# Mutational analysis of a minibinder against 2-iminobutanoate/2-iminopropanoate deaminase

The target was 2-iminobutanoate/2-iminopropanoate deaminase from *Buchnera aphidicola*.

Target sequence: MKNIKSSNKEIKIYGPYAPYIKSGNLLYISGQIPIDNKNKFIPKNISEQTCLSLKNIKNILNINNLCMKHIIKTTIFTTKLEQLKEINLSYSNFFKKYTNLYPTRSCVGVLNLPKNVLIEIEVIASYK

Starting binder sequence: RRGTLVLTFRDEGEPIVIVIPLAEAGSPRGKENTRSMLRAAESVDSPPARDAARRLRALLEELS

Here is the predicted structure of the unmutated complex.
Amino acid sequence: MKNIKSSNKEIKIYGPYAPYIKSGNLLYISGQIPIDNKNKFIPKNISEQTCLSLKNIKNILNINNLCMKHIIKTTIFTTKLEQLKEINLSYSNFFKKYTNLYPTRSCVGVLNLPKNVLIEIEVIASYK
Amino acid sequence: RRGTLVLTFRDEGEPIVIVIPLAEAGSPRGKENTRSMLRAAESVDSPPARDAARRLRALLEELS
Repeated sequence: MKNIKSSNKEIKIYGPYAPYIKSGNLLYISGQIPIDNKNKFIPKNISEQTCLSLKNIKNILNINNLCMKHIIKTTIFTTKLEQLKEINLSYSNFFKKYTNLYPTRSCVGVLNLPKNVLIEIEVIASYK
Repeated sequence: RRGTLVLTFRDEGEPIVIVIPLAEAGSPRGKENTRSMLRAAESVDSPPARDAARRLRALLEELS
């Protein structure tokens, strides 16, 4: 019997944490910063950063045989809380390409994020 | 040493949390990002958001 694991080997690890963990019926995905994994670019504006963080999340979901509709909770961390309207527009435009179901959400204003990004997004997804 | 300022309010039903480690707030980037939080709180017409804005203004005055 062969099990092909879509494991951590396909996702670069940047620190002392797993990029995702399955536990029970849930998938916990570490916060995704808006870095392009191929060329390491970080977009300058928050709309493009939001889109890229969500794209990085979508890639992890796909590796785990899930899609955006399986997200049940997002947590947004931002250093630019006044730009929440721009975040929301990019976020909703991204999600509506894949689902009509928005997950629950919290938004946290913070002073600093890794690599001086403006936004980081973490999610919990469910197989059921 | 110095504590952490935590403020909460709701913006159109969404819970908004602000977290400021006071030891980090005095840097130019810390002040800039604190001003962003102040503007966000000022955009919401509710008693918790007004209280958050008052406390953020006070913090920025102390840091100037």

All structures and binding outcomes below were predicted by a computer model, and none was measured.

## 1. M37F

M37F, in the binder's first helix, was computed to be strongly unfavorable relative to the starting design. Met37 had rested against target Leu81, Gly109, Val110 and Leu111, whereas the mutant could not be placed reliably on the target. A rigid ring may have fitted these surroundings less easily than flexible methionine.

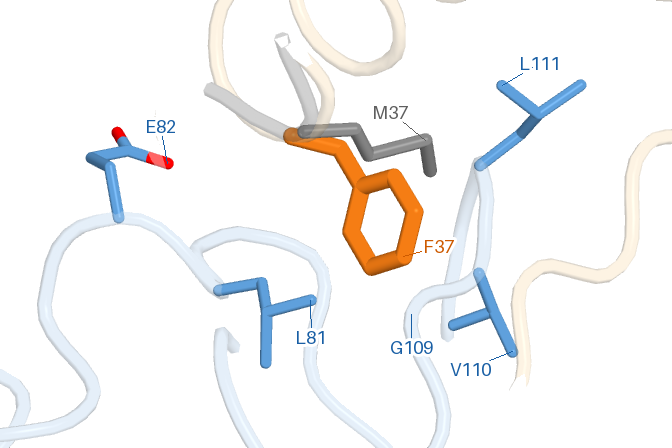
M37F beside target Leu81, Glu82 and Gly109 to Leu111, with the old side chain gray, the new one orange and target residues blue. Only one of the repeated predictions is pictured each time, with dashes for its possible hydrogen bonds; the discussion ignores those that don't recur across predictions.

## 2. P15A/R29Y

Predicted affinity fell sharply with P15A/R29Y. In the binder's second strand, Pro15 had contacted target Ser106 and formed a backbone hydrogen bond with Cys107, but alanine only grazed them. In the first helix, Arg29 had hydrogen-bonded to target Asn116, while tyrosine merely brushed Asn112. Either loss could have contributed.

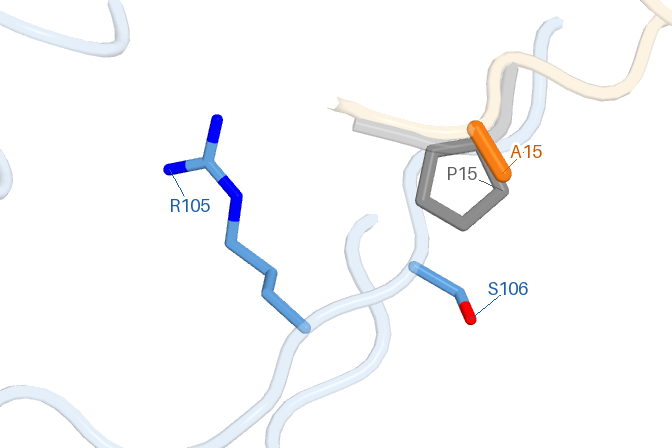
P15A with target Arg105 and Ser106.

## 3. M37K

The M37K mutant was a far poorer predicted binder than the starting design. Methionine's contacts with target Leu81 and Gly109 to Leu111 gave way to an uncertain binding arrangement. Lysine is similarly long and flexible, but burying its charge in this nonpolar patch was probably costly.

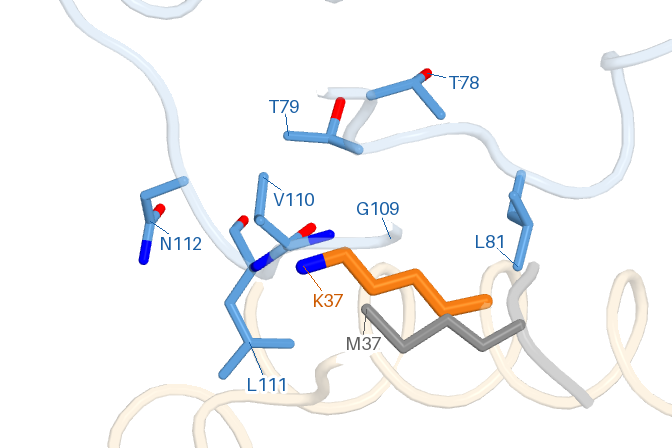
M37K superimposed on the earlier design's pose, near target Thr79, Leu81 and Gly109 to Asn112.

## 4. E14F/I16L

E14F/I16L left predicted affinity essentially unchanged and was not kept. On the binder's second strand, Phe14 traded glutamate's salt bridge to target Arg105 for packing against Arg105 and Ser106, while residue 16 shifted from target Leu81 to Leu84 and Cys107. Binder Ala40 gained contact with target Glu82, but binder Pro15 lost its backbone hydrogen bond to target Cys107. Gains and losses may have cancelled.

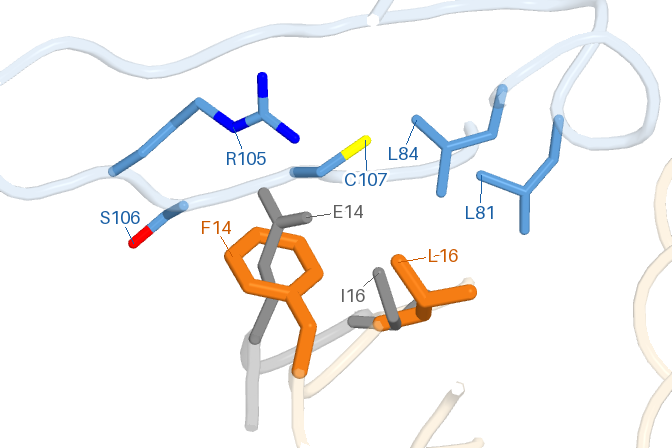
E14F/I16L with target Leu81, Leu84 and Arg105 to Cys107.

## 5. M37V

M37V was predicted to destabilize the complex severely, and the model found no dependable binding mode. Valine is hydrophobic but short and branched near the backbone, so it probably could not span target Leu81 and Gly109 to Leu111 as methionine had.

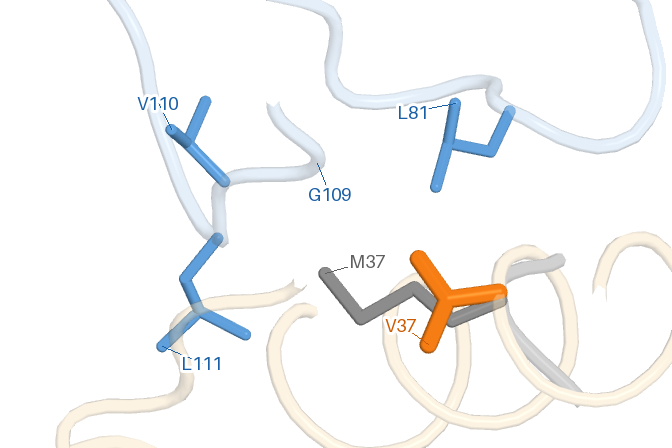
M37V facing target Leu81, Gly109, Val110 and Leu111.

## 6. I20V

Predicted affinity rose with I20V, and this mutant became the best design so far. Both isoleucine and valine at this second-strand position lay against target Leu111, so the contacts did not explain the gain. Removing one carbon may have eased crowding while preserving a nonpolar, strand-favoring side chain.

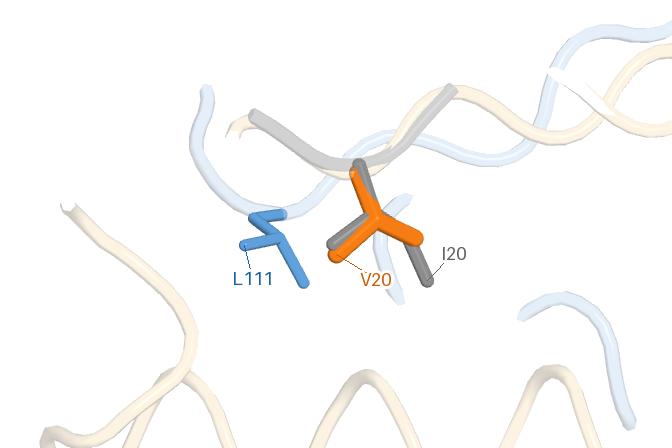
I20V next to target Leu111.

## 7. M37F

On the Val20 background, M37F was computed to be roughly neutral and was not adopted. Met37 here touched target Gly109, Val110 and Leu111. Phenylalanine also reached Thr79 and Leu81, although binder Asn33 lost its packing against target Leu111. Because binder residues 20 and 37 both met that leucine, the contrast with mutant 1 suggested that valine had made room for the ring.

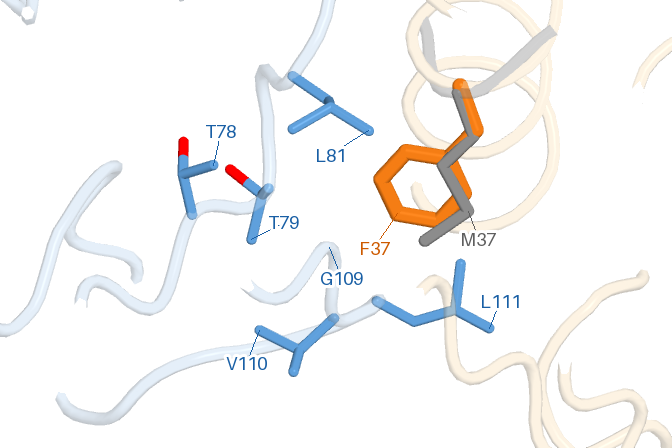
M37F among target Thr78, Thr79, Leu81 and Gly109 to Leu111.

## 8. P21I/R39N

By the model, P21I/R39N was much less likely to bind than the best design so far. Pro21, in the binder's second strand, had leaned on target Leu111, and Arg39, in its first helix, had formed a salt bridge with target Glu82. The mutant had no well-defined placement. Loss of proline's rigidity, of the charge pair, or of both could have been responsible.

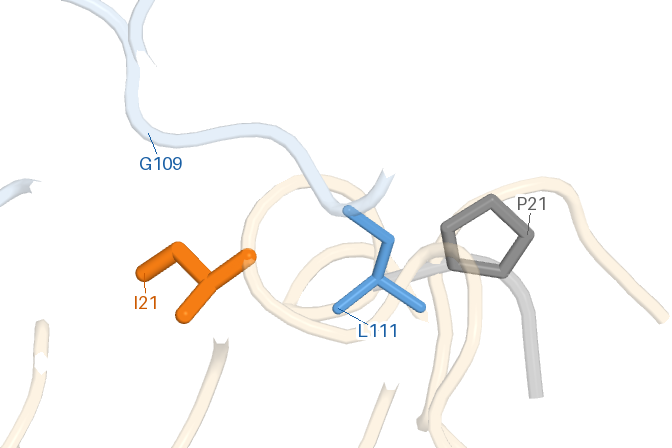
P21I overlaid on the earlier design's pose, with target Gly109 and Leu111.

## 9. S36N

S36N was computed to be highly unfavorable. Ser36, in the binder's first helix, had hydrogen-bonded to the backbone of target Leu81 and Glu82, whereas asparagine retained only packing against Glu82. Also lost were binder Asn33's hydrogen bond to target Lys80 and binder Arg39's packing and salt bridge with target Glu82. The larger amide probably displaced the helix from a close fit.

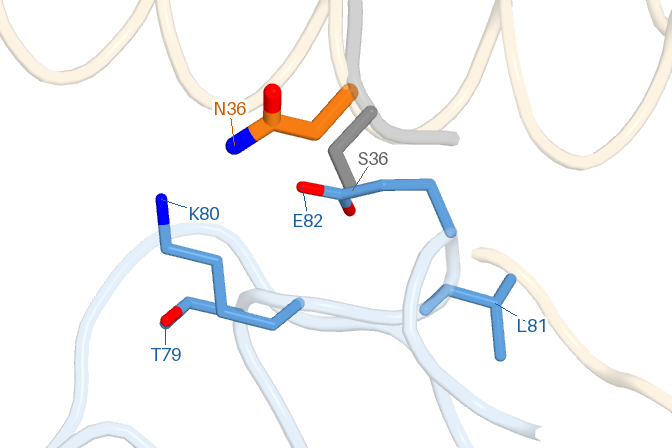
S36N alongside target Thr79, Lys80, Leu81 and Glu82.

## 10. V20Y

With V20Y, predicted affinity dropped steeply. Tyrosine contacted target Leu111 as valine had, but binder Asn33 no longer packed against that residue. Together with the result for I20V, this suggested that space around binder position 20 was limited.

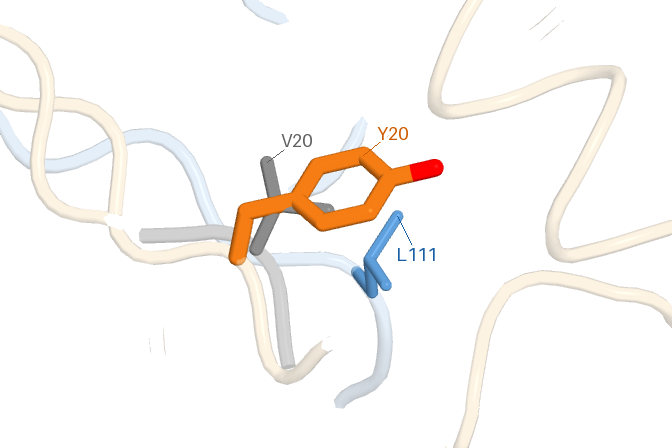
V20Y beside target Leu111.

## 11. V19Q

V19Q gave a much poorer predicted binder. Val19, in the binder's second strand, had shared a backbone hydrogen bond with target Gly109, and no reliable complex emerged for the mutant. Glutamine offers the same backbone groups, so the effect may have been indirect, perhaps through weaker strand preference or altered packing within the binder.

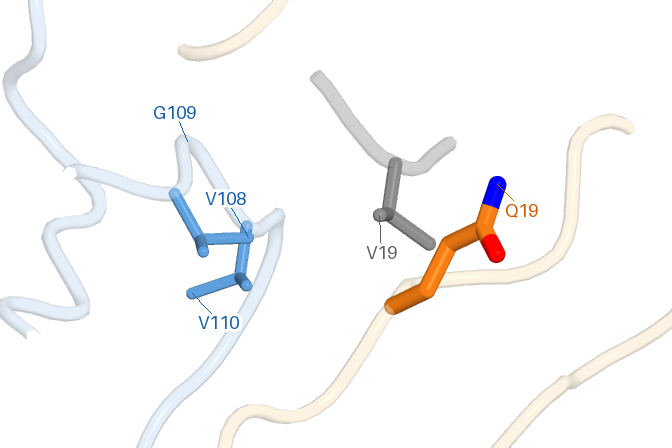
V19Q placed on the earlier design's pose, near target Val108, Gly109 and Val110.

## 12. P15A

P15A alone made no appreciable difference to predicted affinity, and proline was retained. In the Val20 design, binder Pro15 only skimmed target Arg105 and Cys107, and alanine likewise made marginal contact with Cys107. This pointed toward R29Y as the damaging mutation in mutant 2, although the backgrounds differed and R29Y was never tested alone.

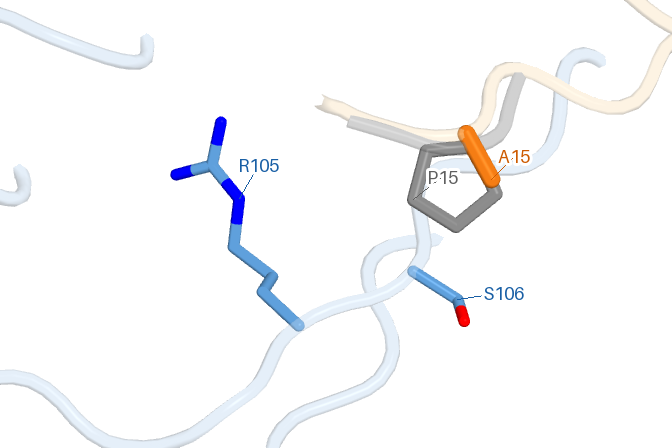
P15A near target Arg105 and Ser106.

## 13. D11G/I18T

The D11G/I18T pair was predicted to destabilize the complex greatly, leaving its geometry uncertain. Asp11, in the binder's first strand, had scarcely reached target Leu84, while Ile18, in the second, had packed against target Leu81. Glycine may have loosened the sheet, or threonine weakened the hydrophobic contact, but their effects could not be separated.

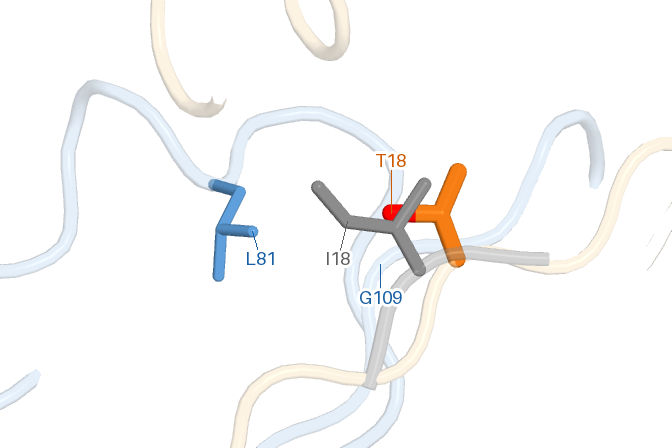
I18T with target Leu81 and Gly109.

## 14. E14M

E14M was computed to be favorable and joined I20V in the best design so far. Glutamate's salt bridge with target Arg105 was replaced by packing against target Leu84, Arg105, Ser106 and Cys107. A flexible nonpolar chain lying across this surface was apparently worth more than the charge pair, which must compete with water.

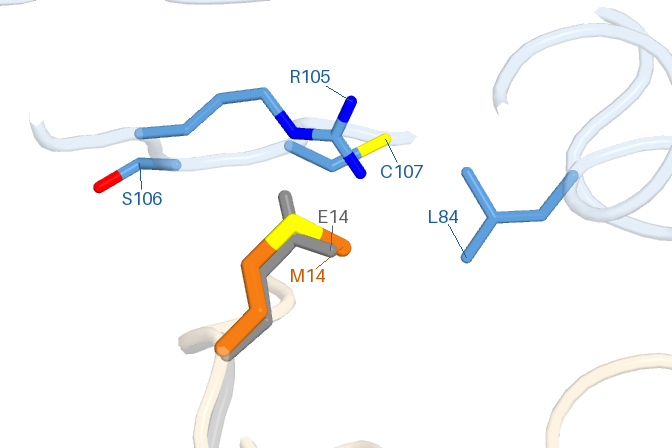
E14M beside target Leu84, Arg105, Ser106 and Cys107.

## 15. V20Y/E32D

The model made V20Y/E32D far less likely to bind. Binder Val20 had contacted target Leu111, and Glu32, in the binder's first helix, had formed a salt bridge with target Lys80. No credible docking arrangement remained. The shorter aspartate may have strained that bridge, but V20Y alone had already caused a large predicted loss.

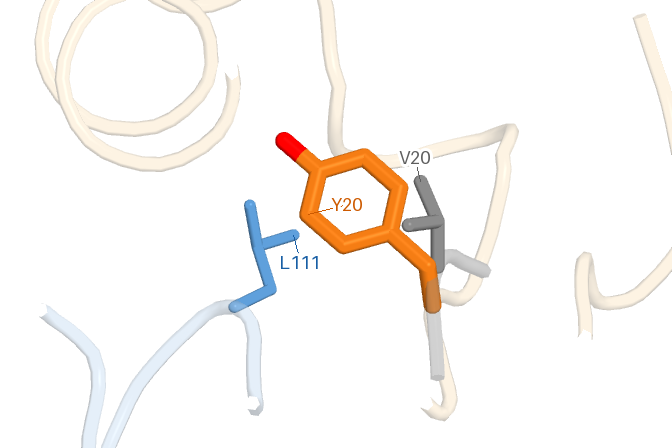
V20Y with target Leu111.

## 16. G30N

G30N was about as good a predicted binder as the best design so far and was set aside. Gly30, in the binder's first helix, had hardly met target Leu111, whereas asparagine packed against it and hydrogen-bonded to target Asn112. However, binder Glu24 lost its own bond to Asn112, and binder Met14 and Asn33 lost packing against target Ser106 and Leu111, respectively. The new interactions seemed merely to replace existing ones.

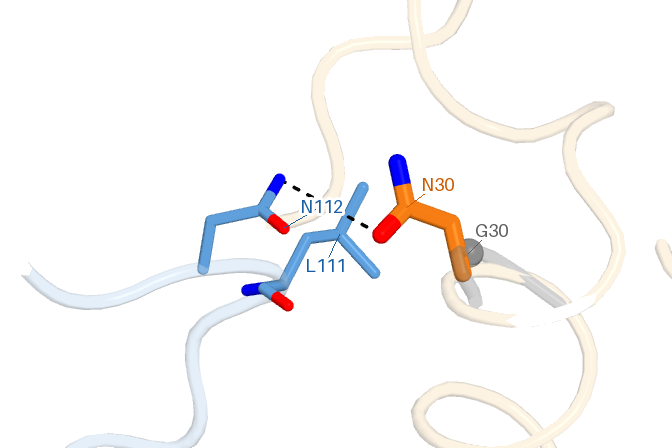
G30N next to target Leu111 and Asn112.

## 17. I16S

A large fall in predicted affinity followed I16S. Binder Ile16 had rested on target Leu81, and the serine mutant could not be positioned with confidence. Since leucine had been tolerated here alongside E14F, the position probably needed a substantial hydrophobic side chain, which small, polar serine could not supply.

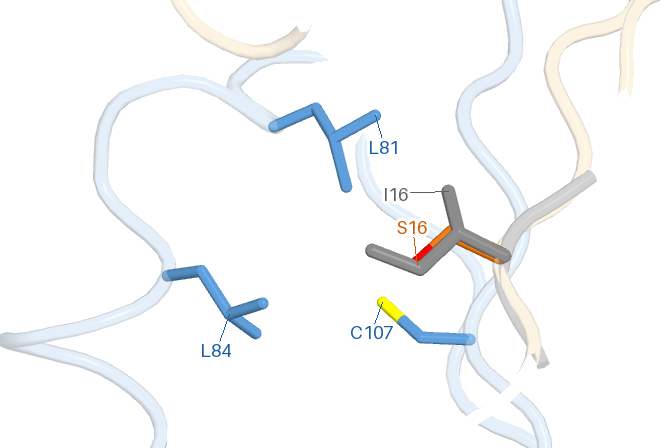
I16S near target Leu81, Leu84 and Cys107.

## 18. M37F/S43A

M37F/S43A was predicted to stabilize the complex, and both mutations were carried forward. Phe37 kept methionine's contacts with target Gly109, Val110 and Leu111 and added Thr79 and Leu81, while binder Asn33 again lost packing against target Leu111. Binder residue 43 made no persistent target contact as either serine or alanine, though alanine may have steadied the first helix. M37F had been neutral with the same contacts in mutant 7, before E14M, so the gain could not be assigned to either mutation alone.

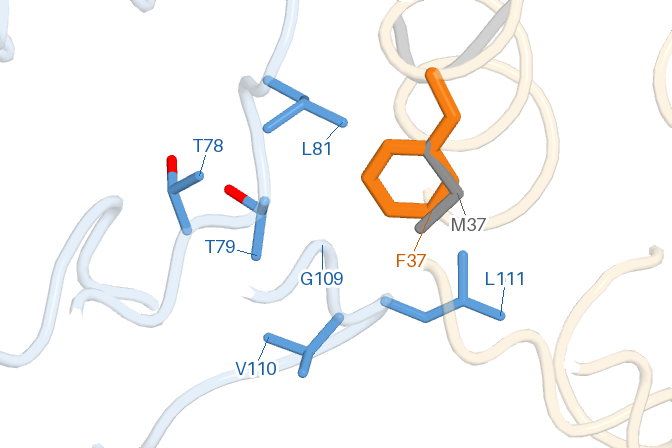
M37F with target Thr78, Thr79, Leu81 and Gly109 to Leu111.

## 19. E32L

E32L was computed to be very unfavorable and was discarded. Binder Glu32 had paired with target Lys80, and the leucine mutant lacked a trustworthy bound structure. Leucine suits a helix but cannot form a salt bridge, making loss of the negative charge a likely cause.

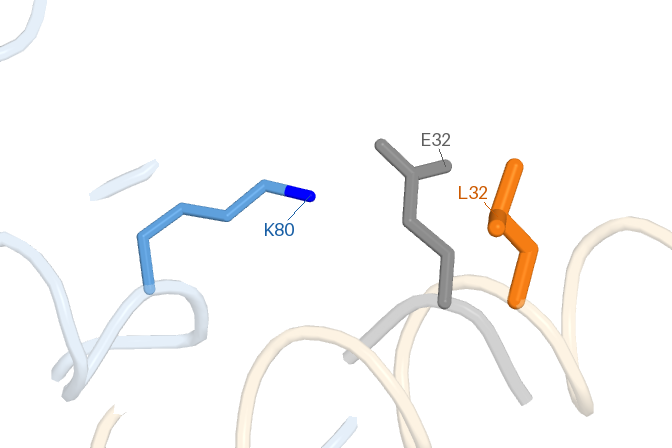
E32L superimposed on the earlier design's pose, beside target Lys80.

## Final design and target preferences

The best design overall was mutant 18, which carried E14M/I20V/M37F/S43A. It was a far better predicted binder than the starting design, and its interface was modelled with confidence.

Final binder sequence: RRGTLVLTFRDEGMPIVIVVPLAEAGSPRGKENTRSFLRAAEAVDSPPARDAARRLRALLEELS

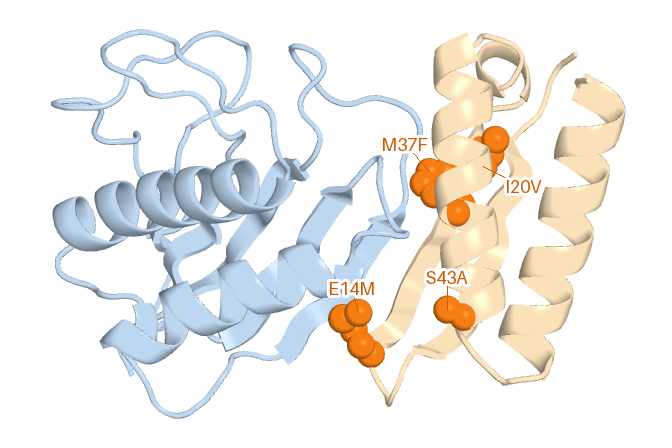
The whole final complex, with the target pale blue, the binder pale orange and side chains that differ from the start as orange spheres.

The predictions favored a binder whose second strand paired with the target backbone, through hydrogen bonds from binder Pro15, Val17 and Val19 to target Cys107 and Gly109. Nonpolar side chains accompanied this pairing. Binder Met14 covered target Leu84 and Arg105 to Cys107, binder Ile16 and Ile18 met target Leu81, and binder Val20 and Pro21 met target Leu111. Compact valine was the best residue tried at position 20.

On the binder's first helix, the predictions favored a large hydrophobic residue at position 37, either methionine or, with Val20 present, phenylalanine. Polar contacts surrounded it: small Ser36 bonded to the target backbone, Glu32 paired with target Lys80, and Arg39 paired with target Glu82. Binder Glu24, Arg29 and Asn33 supplied further hydrogen bonds, although these residues, like Arg39, were never mutated alone.

The predictions argued against lysine or valine at binder position 37, tyrosine at 20, serine at 16, glutamine at 19, asparagine at 36 and leucine at 32. Overall, they favored closely fitted hydrophobic packing that left the backbone pairing and the helix's polar contacts intact.